# Side-Chain Replacements in a Minibinder for a DUF192 Protein

The target was a DUF192 domain-containing protein from Alphaproteobacteria.

Target sequence: MKNPSIFIFLIFFLTSDIYAGKLSNIKVFNSDGDYVSYEVEIVTSPEEQERGLMFRDKLKKKEGMLFIFDSPKKASFWMKNTLISLDLIYIKKNGLIDSIYRDLEPMSLKKIKSKSKVKAVLEIPGGDSKLYGINNNSFINIDMIEGN

Starting binder: RLVDDDDDAGKTPEQLALLEEEQEIDMGIGKEFNRQAEALSDLTEAILKDNPDLSEEEQEEVREEHRKTMRELEKEAWKQIDEVEEIYEELLQ

A model of the two together, with the target as the first chain:
């Protein structure tokens, strides 16, 4: 009797914007002046940062997550409950690279620590840093992204 | 994902086994959430496809309800993960 009404009222909406958090375009510059662009979810709250990319069974090409801290700190990350391989890039306040960890193993409980105080962390698909030439001479202008 | 750096000591074999057990349970919760999210997305897509004469406002109502339902599924999955984490934090003490 009310079957069609239940389906209509239970349904619903195919935009991912609210669901995926804030989306921003960022550029990662290499030493040659070339860059690669990423569409990133920006996560700034402790709850969002602790959740990270948990549950994600895929990450599209040139998509990622950018963690931005209120102030520079030594950070520790892991791959607990993370189903996909990631490259992890620790980024200093000035946008220079602190360290890059490549091809992180899904589900690993090993802690991955920054070497110095960092302002941001970029997570991208595993293998991308090698593919696009992102290395310790790369930089990201995070001032444009956060506005702080 | 971000984690507290309050334990630099190596873990015992028993502690590692508990963390692995927790992760197996969490993975099951995550897989079930992913299944439910895919099913919801498939249903929403079918409704919009089967009703091409909906106004833009009516289509937006469909999309808004999808977003609300998706958020509820996500909240339930996170609630289950948090409950499992609390149990295993107690066991690891």
């Amino acid at each position: 009797m009310k079957n069609p009404s239940i389906f209509i009222f239970l349904i619903f909406f195919l935009t991912s914007d609210i669901y995926a958090g804030k989306l921003s375009n960022i550029k990662v510059f290499n030493s040659d002046g070339d860059y690669v662009s990423y569409e990133v979810e920006i996560v700034t709250s402790p709850e969002e940062q602790e959740r990270g990319l948990m549950f994600r069974d895929k990450l599209k090409k040139k998509e990622g997550m950018l963690f931005i801290f209120d102030s520079p700190k030594k950070a520790s990350f892991w791959m607990k409950n993370t189903l996909i391989s990631l490259d992890l890039i620790y980024i200093k306040k000035n946008g220079l690279i602190d360290s890059i960890y490549r091809d992180l193993e899904p589900m690993s409980l090993k802690k991955i620590k920054s070497k110095s105080k960092v302002k941001a962390v970029l997570e991208i698909p595993g293998g991308d840093s090698k593919l696009y030439g992102i290395n310790n001479n790369s930089f990201i202008n995070i001032d444009m992204i956060e506005g702080n | 994902r971000l984690v507290d750096d309050d334990d630099d000591a190596g873990k015992t074999p028993e502690q590692l086994a508990l963390l692995e057990e927790e992760q197996e349970i969490d993975m099951g919760i995550g897989k079930e959430f992913n299944r439910q999210a895919e099913a919801l997305s498939d249903l929403t897509e079918a409704i919009l496809k089967d009703n091409p004469d909906l106004s833009e406002e009516e289509q937006e109502e469909v999309r808004e309800e999808h977003r609300k339902t998706m958020r509820e599924l996500e909240k339930e999955a996170w609630k289950q993960i948090d409950e499992v984490e609390e149990i295993y934090e107690e066991l690891l003490q």

All structures and binding outcomes described here came from computation rather than measurement.

## F33N

The first variant carried F33N in the binder's first helix, where phenylalanine had grazed target Y19. With this replacement, the target was predicted to be engaged about as well as by the parent sequence, meaning the best design so far. N33 made no lasting contact, suggesting that the ring had contributed little. The replacement was not kept.

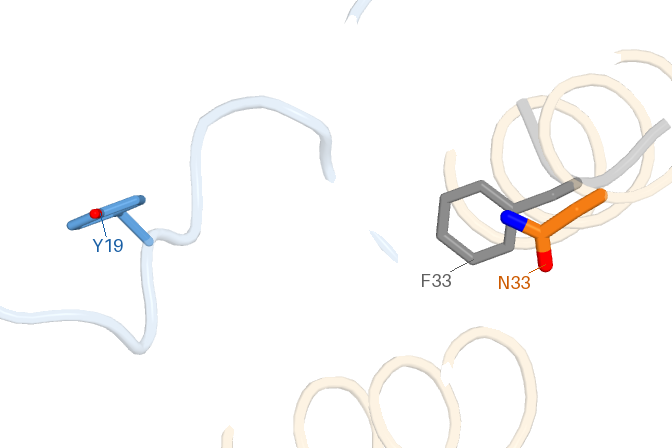
F33N beside target Y19, with the old side chain gray, the new one orange and the target blue. Here and below, any dashes link polar atoms that lie close in one sampled model; only those that persist from model to model count as bonds in the text.

## L2Q and Q23I

In the binder's N-terminal loop, L2 lay against target Q49, F69 and F77, with a backbone hydrogen bond to Q49. In the first helix, Q23 touched target K80 and M107 and hydrogen-bonded to the backbone of N81 and M107. The L2Q and Q23I variant was flagged as a probably looser binder than the parent sequence in the prediction, and was dropped. It could not be placed reliably on the target. Either a lost nonpolar contact or lost hydrogen bonds could have been responsible.

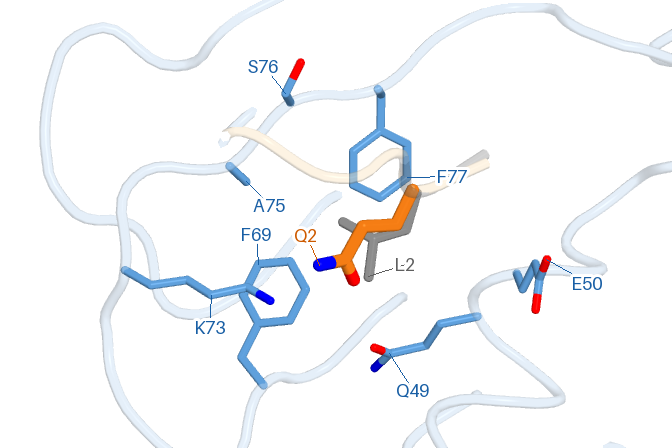
L2Q among target residues including Q49, F69 and F77.

## R1P

The binder's R1 rested against target E50, R51 and M54. Its side chain hydrogen-bonded to the backbone of target E50 and K80, and its backbone to W78 and E123. With R1P, predicted binding improved greatly relative to the parent sequence, and the replacement was carried forward.

P1 kept the packing and the backbone bond to target W78, and now also lay against that residue, although the other hydrogen bonds disappeared. A compact, rigid ring probably fitted this site at less cost than a long, flexible, charged chain.

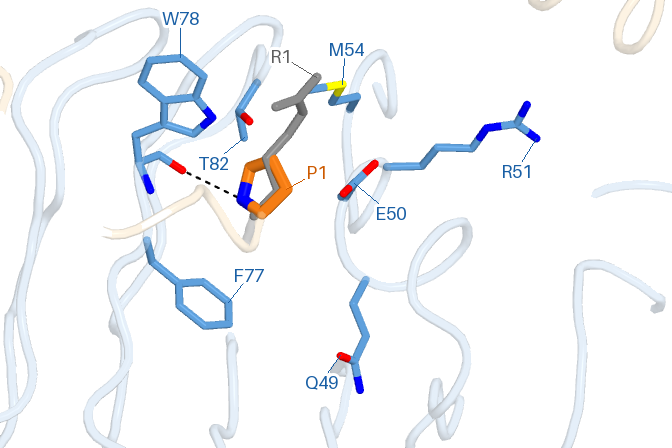
R1P with target E50, R51, M54, W78 and their neighbors.

## Q23V and R67L

Q23V removed the amide that bonded to target N81 and M107, while R67L altered a second-helix residue that skimmed target F12, L14 and I18. The computed call was much weaker binding than that of the parent sequence, which was retained. No dependable pose emerged. Valine's inability to form the amide's hydrogen bonds was a plausible cause, though neither replacement was tested alone.

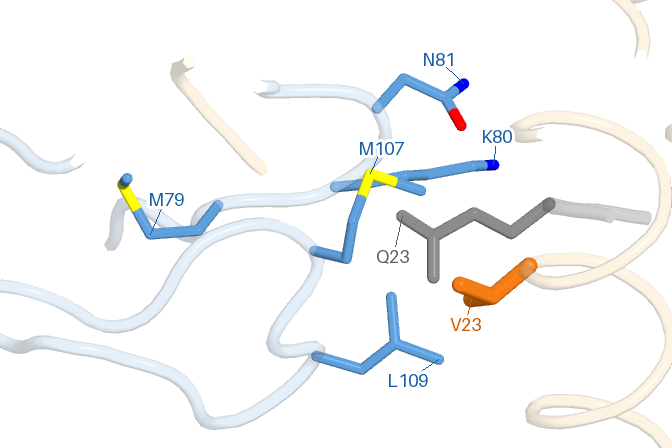
Q23V near target K80, N81 and M107.

## P1G and D26L

Binder P1 nestled among target E50, R51, M54 and W78, while D26, in the first helix, touched target F55 and hydrogen-bonded to N81. Together, P1G and D26L rendered the binder far less potent in predicted binding, and both were discarded. The bound arrangement was uncertain. Glycine lacks proline's ring and leucine's side chain cannot accept a hydrogen bond, so either could have contributed.

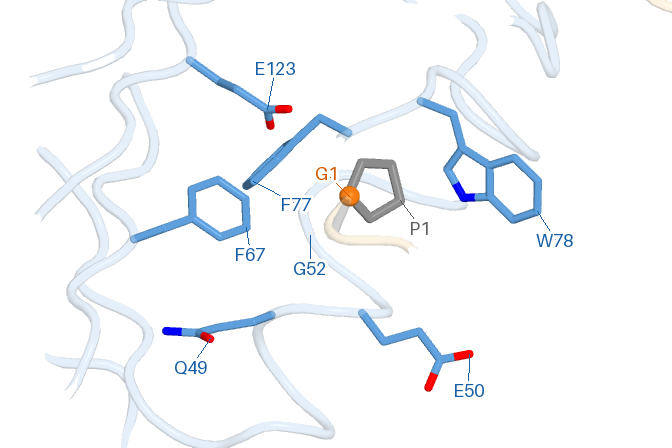
P1G with target residues including E50, W78 and E123.

## L2I and V3E

L2I changed the loop residue lying against target Q49, F69 and F77. V3E changed its neighbor, which touched target S76, F77, W78 and K111. In comparison to the parent sequence, the variant showed a loss of predicted affinity and was set aside.

Both positions kept their partners, with I2 also reaching target E50 and E3 adding a hydrogen bond to S76. A backbone bond to target K111 passed from binder D4 to D7. These contacts did not readily explain the loss, although placing a carboxylate against aromatic residues may have carried a desolvation cost.

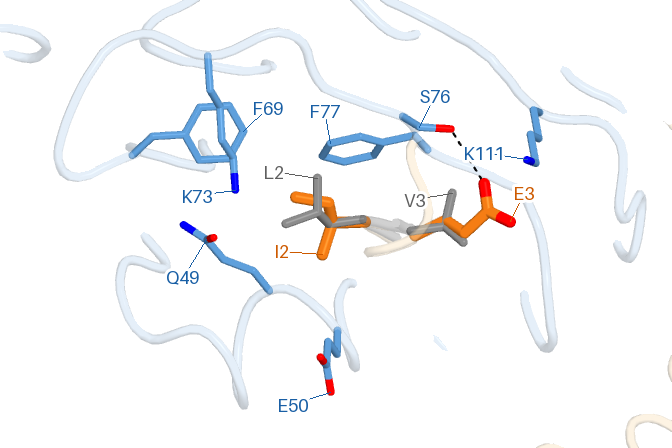
L2I and V3E alongside target Q49, F69, S76, F77 and K111.

## Q23V and V62I

Q23V, at the position bonded to target N81 and M107, was next paired with V62I, at a second-helix position in faint contact with target F9 and I11. With both in place, the target was predicted to be engaged far less well than by the parent sequence, and neither was kept. No trustworthy pose was found. A similar result with a different partner pointed toward Q23V without isolating it.

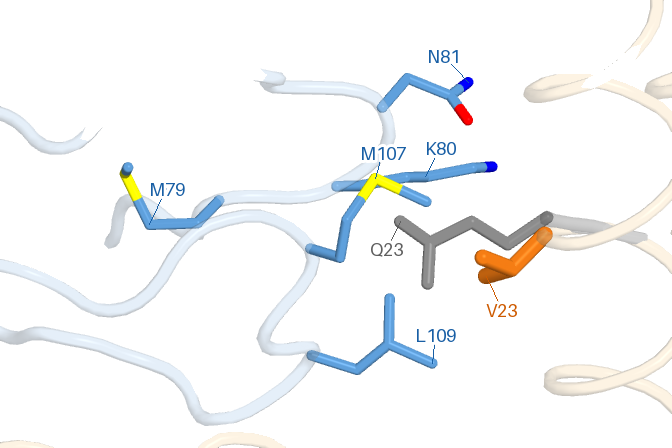
Q23V laid onto the earlier design's pose, near target K80, N81 and M107.

## Q23F and V62F

Q23F and V62F put aromatic rings at the same binder positions, facing target N81 and M107 and target F9 and I11, respectively. The prediction flagged this variant as probably much looser than the parent sequence, and it was rejected. Its placement was unresolved, but extra nonpolar bulk seemed no substitute for glutamine's hydrogen bonds.

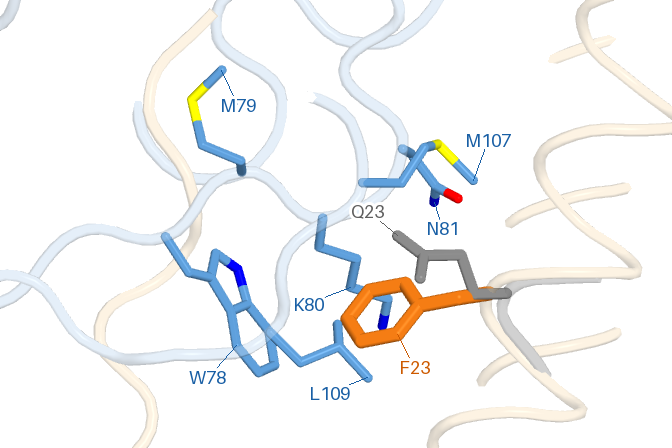
Q23F laid onto the earlier design's pose, near target W78, N81 and M107.

## L2F and Q23K

L2F enlarged the binder residue beside target F69 and F77, and Q23K put a charge where glutamine had touched target K80 and bonded to the nearby backbone. Relative to the parent sequence, predicted binding deteriorated sharply, and the pair was dropped. Without a reliable pose, crowding by the ring and repulsion from target K80 both remained conjectures.

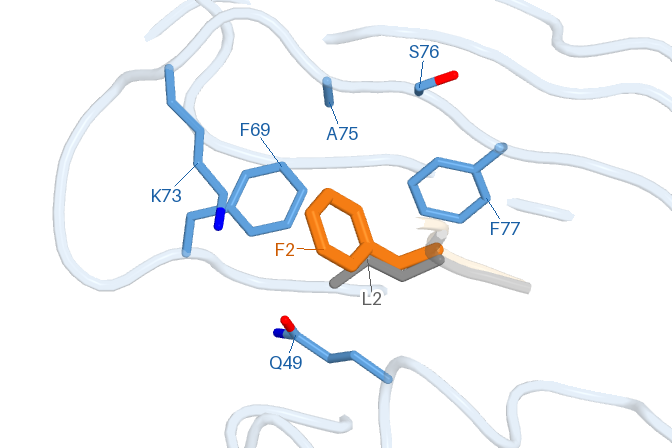
L2F beside target Q49, F69 and F77.

## M27F and E58K

M27, in the binder's first helix, lay against target N81, L83 and M107, whereas E58, in the second, had no persistent contact. For M27F with E58K, the computed call was greatly weakened binding, so the parent sequence stood. The complex could not be modelled with confidence. A rigid ring may have fitted poorly where methionine could bend, though an effect of the charge reversal could not be excluded.

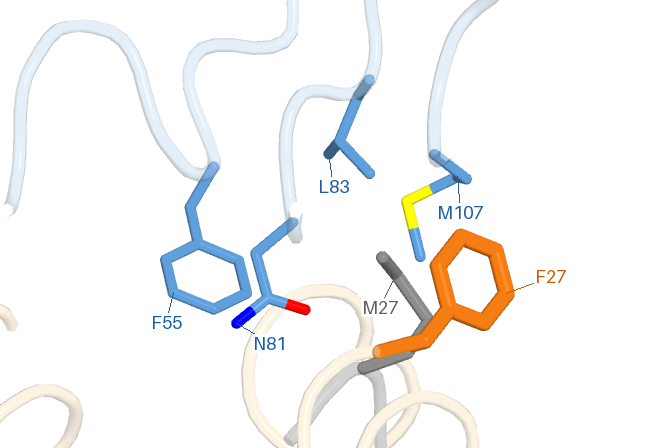
M27F among target F55, N81, L83 and M107.

## E74D

E74D shortened a second-helix side chain that only brushed target Y19. It left the binder neither more nor less potent in predicted binding and was not adopted. The pose shifted and D74 had no stable partner, suggesting that the contact had been dispensable.

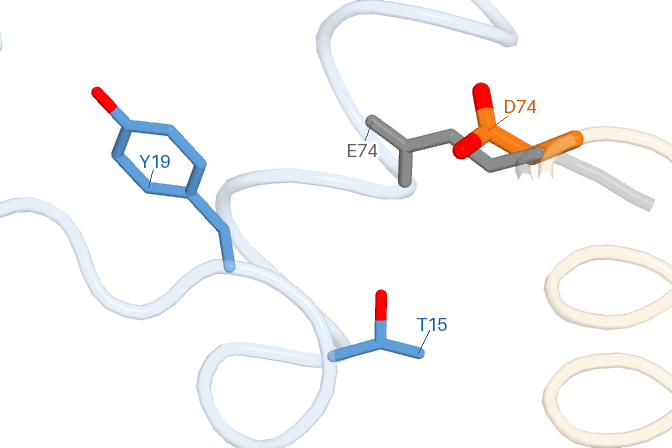
E74D near target T15 and Y19.

## K11F and K49R

K11, in the binder's loop, sat near the like-charged target K111, while K49, in the first helix, made no sustained contact. Compared with the parent sequence, the variant carrying K11F and K49R showed a gain in predicted affinity, and both replacements were carried forward.

In a shifted pose, F11 packed against target W78 and K111, while R49 remained unengaged. Binder L19 reached target W78, and the backbones of binder D8 and A9 bonded to target K113 and K111, respectively. Binder V3 and D4 lost their contacts with K111. Exchanging repulsion for aromatic packing was the likeliest explanation, although K11F was not tested alone.

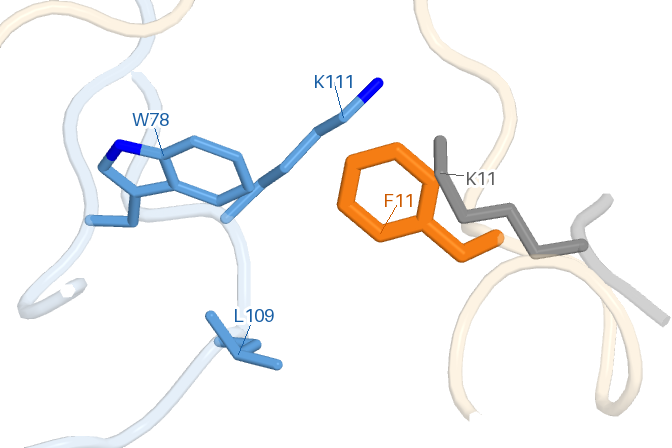
K11F with target W78, L109 and K111, the old binder laid onto the new pose.

## V3L and G30R

Binder V3 now touched target S76, F77 and W78, while G30, in the first helix, scarcely reached target F55. With V3L and G30R in place, the target was predicted to be engaged better than by the parent sequence, and both were kept.

The pose moved again. L3 preserved valine's contacts, including the backbone bond to target S76, and extended to K111, while R30 lay against target F55. Both longer side chains plausibly added useful packing, but their contributions could not be separated.

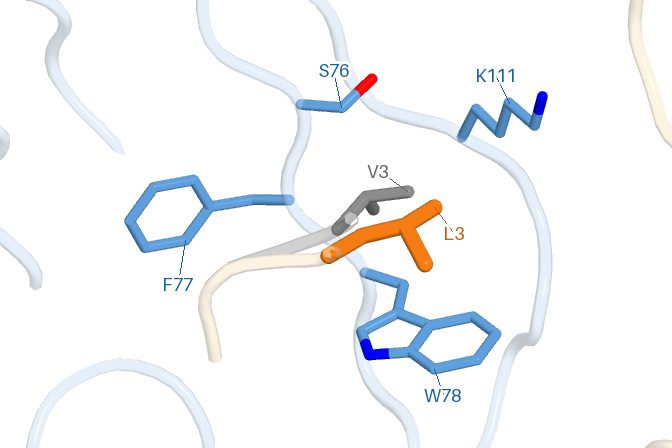
V3L against target S76, F77, W78 and K111.

## L40R and L48V

L40R and L48V replaced first-helix leucines that had no regular contact with the target. Predicted binding was flagged as probably indistinguishable from that of the parent sequence, which was retained. Despite a shift in pose, neither new residue found a partner, consistent with both lying outside the interface.

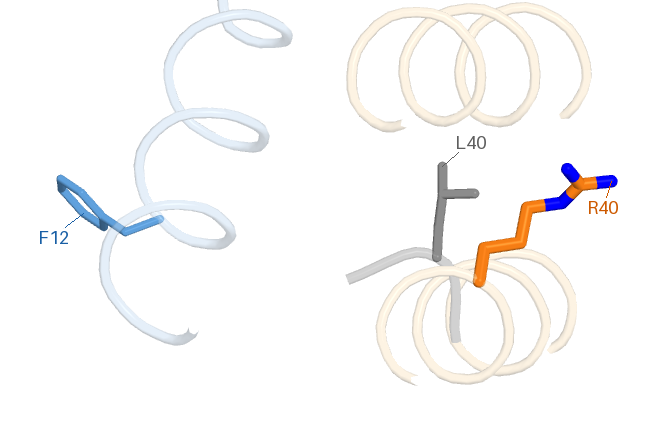
L40R shown with target F12.

## A9G

A9G removed the methyl group from a binder loop residue whose backbone hydrogen-bonded to target K111. Relative to the parent sequence, predicted binding remained essentially unchanged, and alanine stayed. G9 made the same bond in a shifted pose, presumably because it required no side chain.

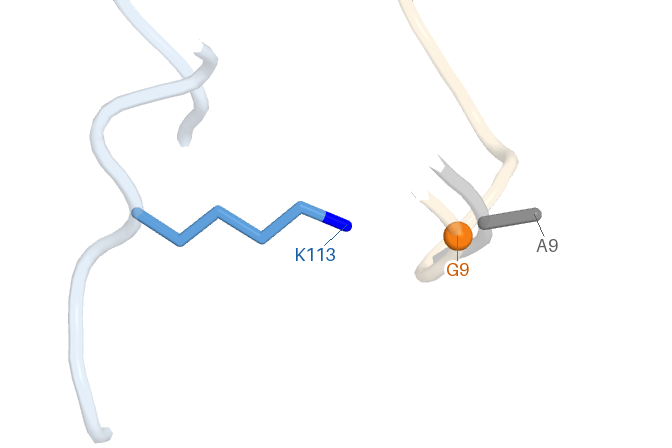
A9G shown with target K113.

## What the Predictions Favored

The best design combined R1P, V3L, K11F, G30R and K49R. Its interface was modelled with confidence, and it was predicted to bind far better than the starting binder.

Final binder: PLLDDDDDAGFTPEQLALLEEEQEIDMGIRKEFNRQAEALSDLTEAILRDNPDLSEEEQEEVREEHRKTMRELEKEAWKQIDEVEEIYEELLQ

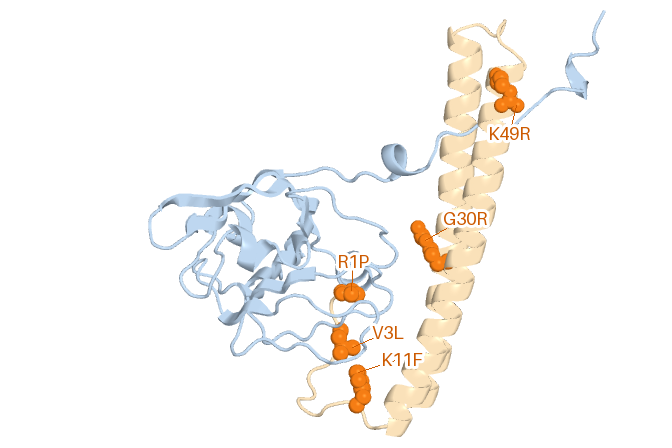
The final complex, with the target pale blue, the binder pale orange and side chains differing from the start as orange spheres.

In the binder's N-terminal loop, the predictions favored proline at position 1 and leucines at 2 and 3, with backbone bonds to target W78, Q49 and S76, respectively. Phenylalanine at 11 covered target W78 and K111, while binder D5 and D8 formed salt bridges with target K111 and K113. Among the retained replacements, only the proline's benefit was isolated.

Along the first helix, the favored design kept glutamine at 23 for the target backbone, aspartate at 26 for target N81 and flexible methionine at 27 for target L83 and M107. Binder E22 paired with target K80, and binder R30, together with W78 and I81 of the second helix, packed around target F55.

The predictions disfavored every variant that replaced binder Q23, as well as those containing glycine at 1, substitutes for leucine at 2, glutamate at 3, leucine at 26 or phenylalanine at 27, although all were tested in pairs. The replacements tried at binder positions 9, 33, 40, 48 and 74 made little predicted difference.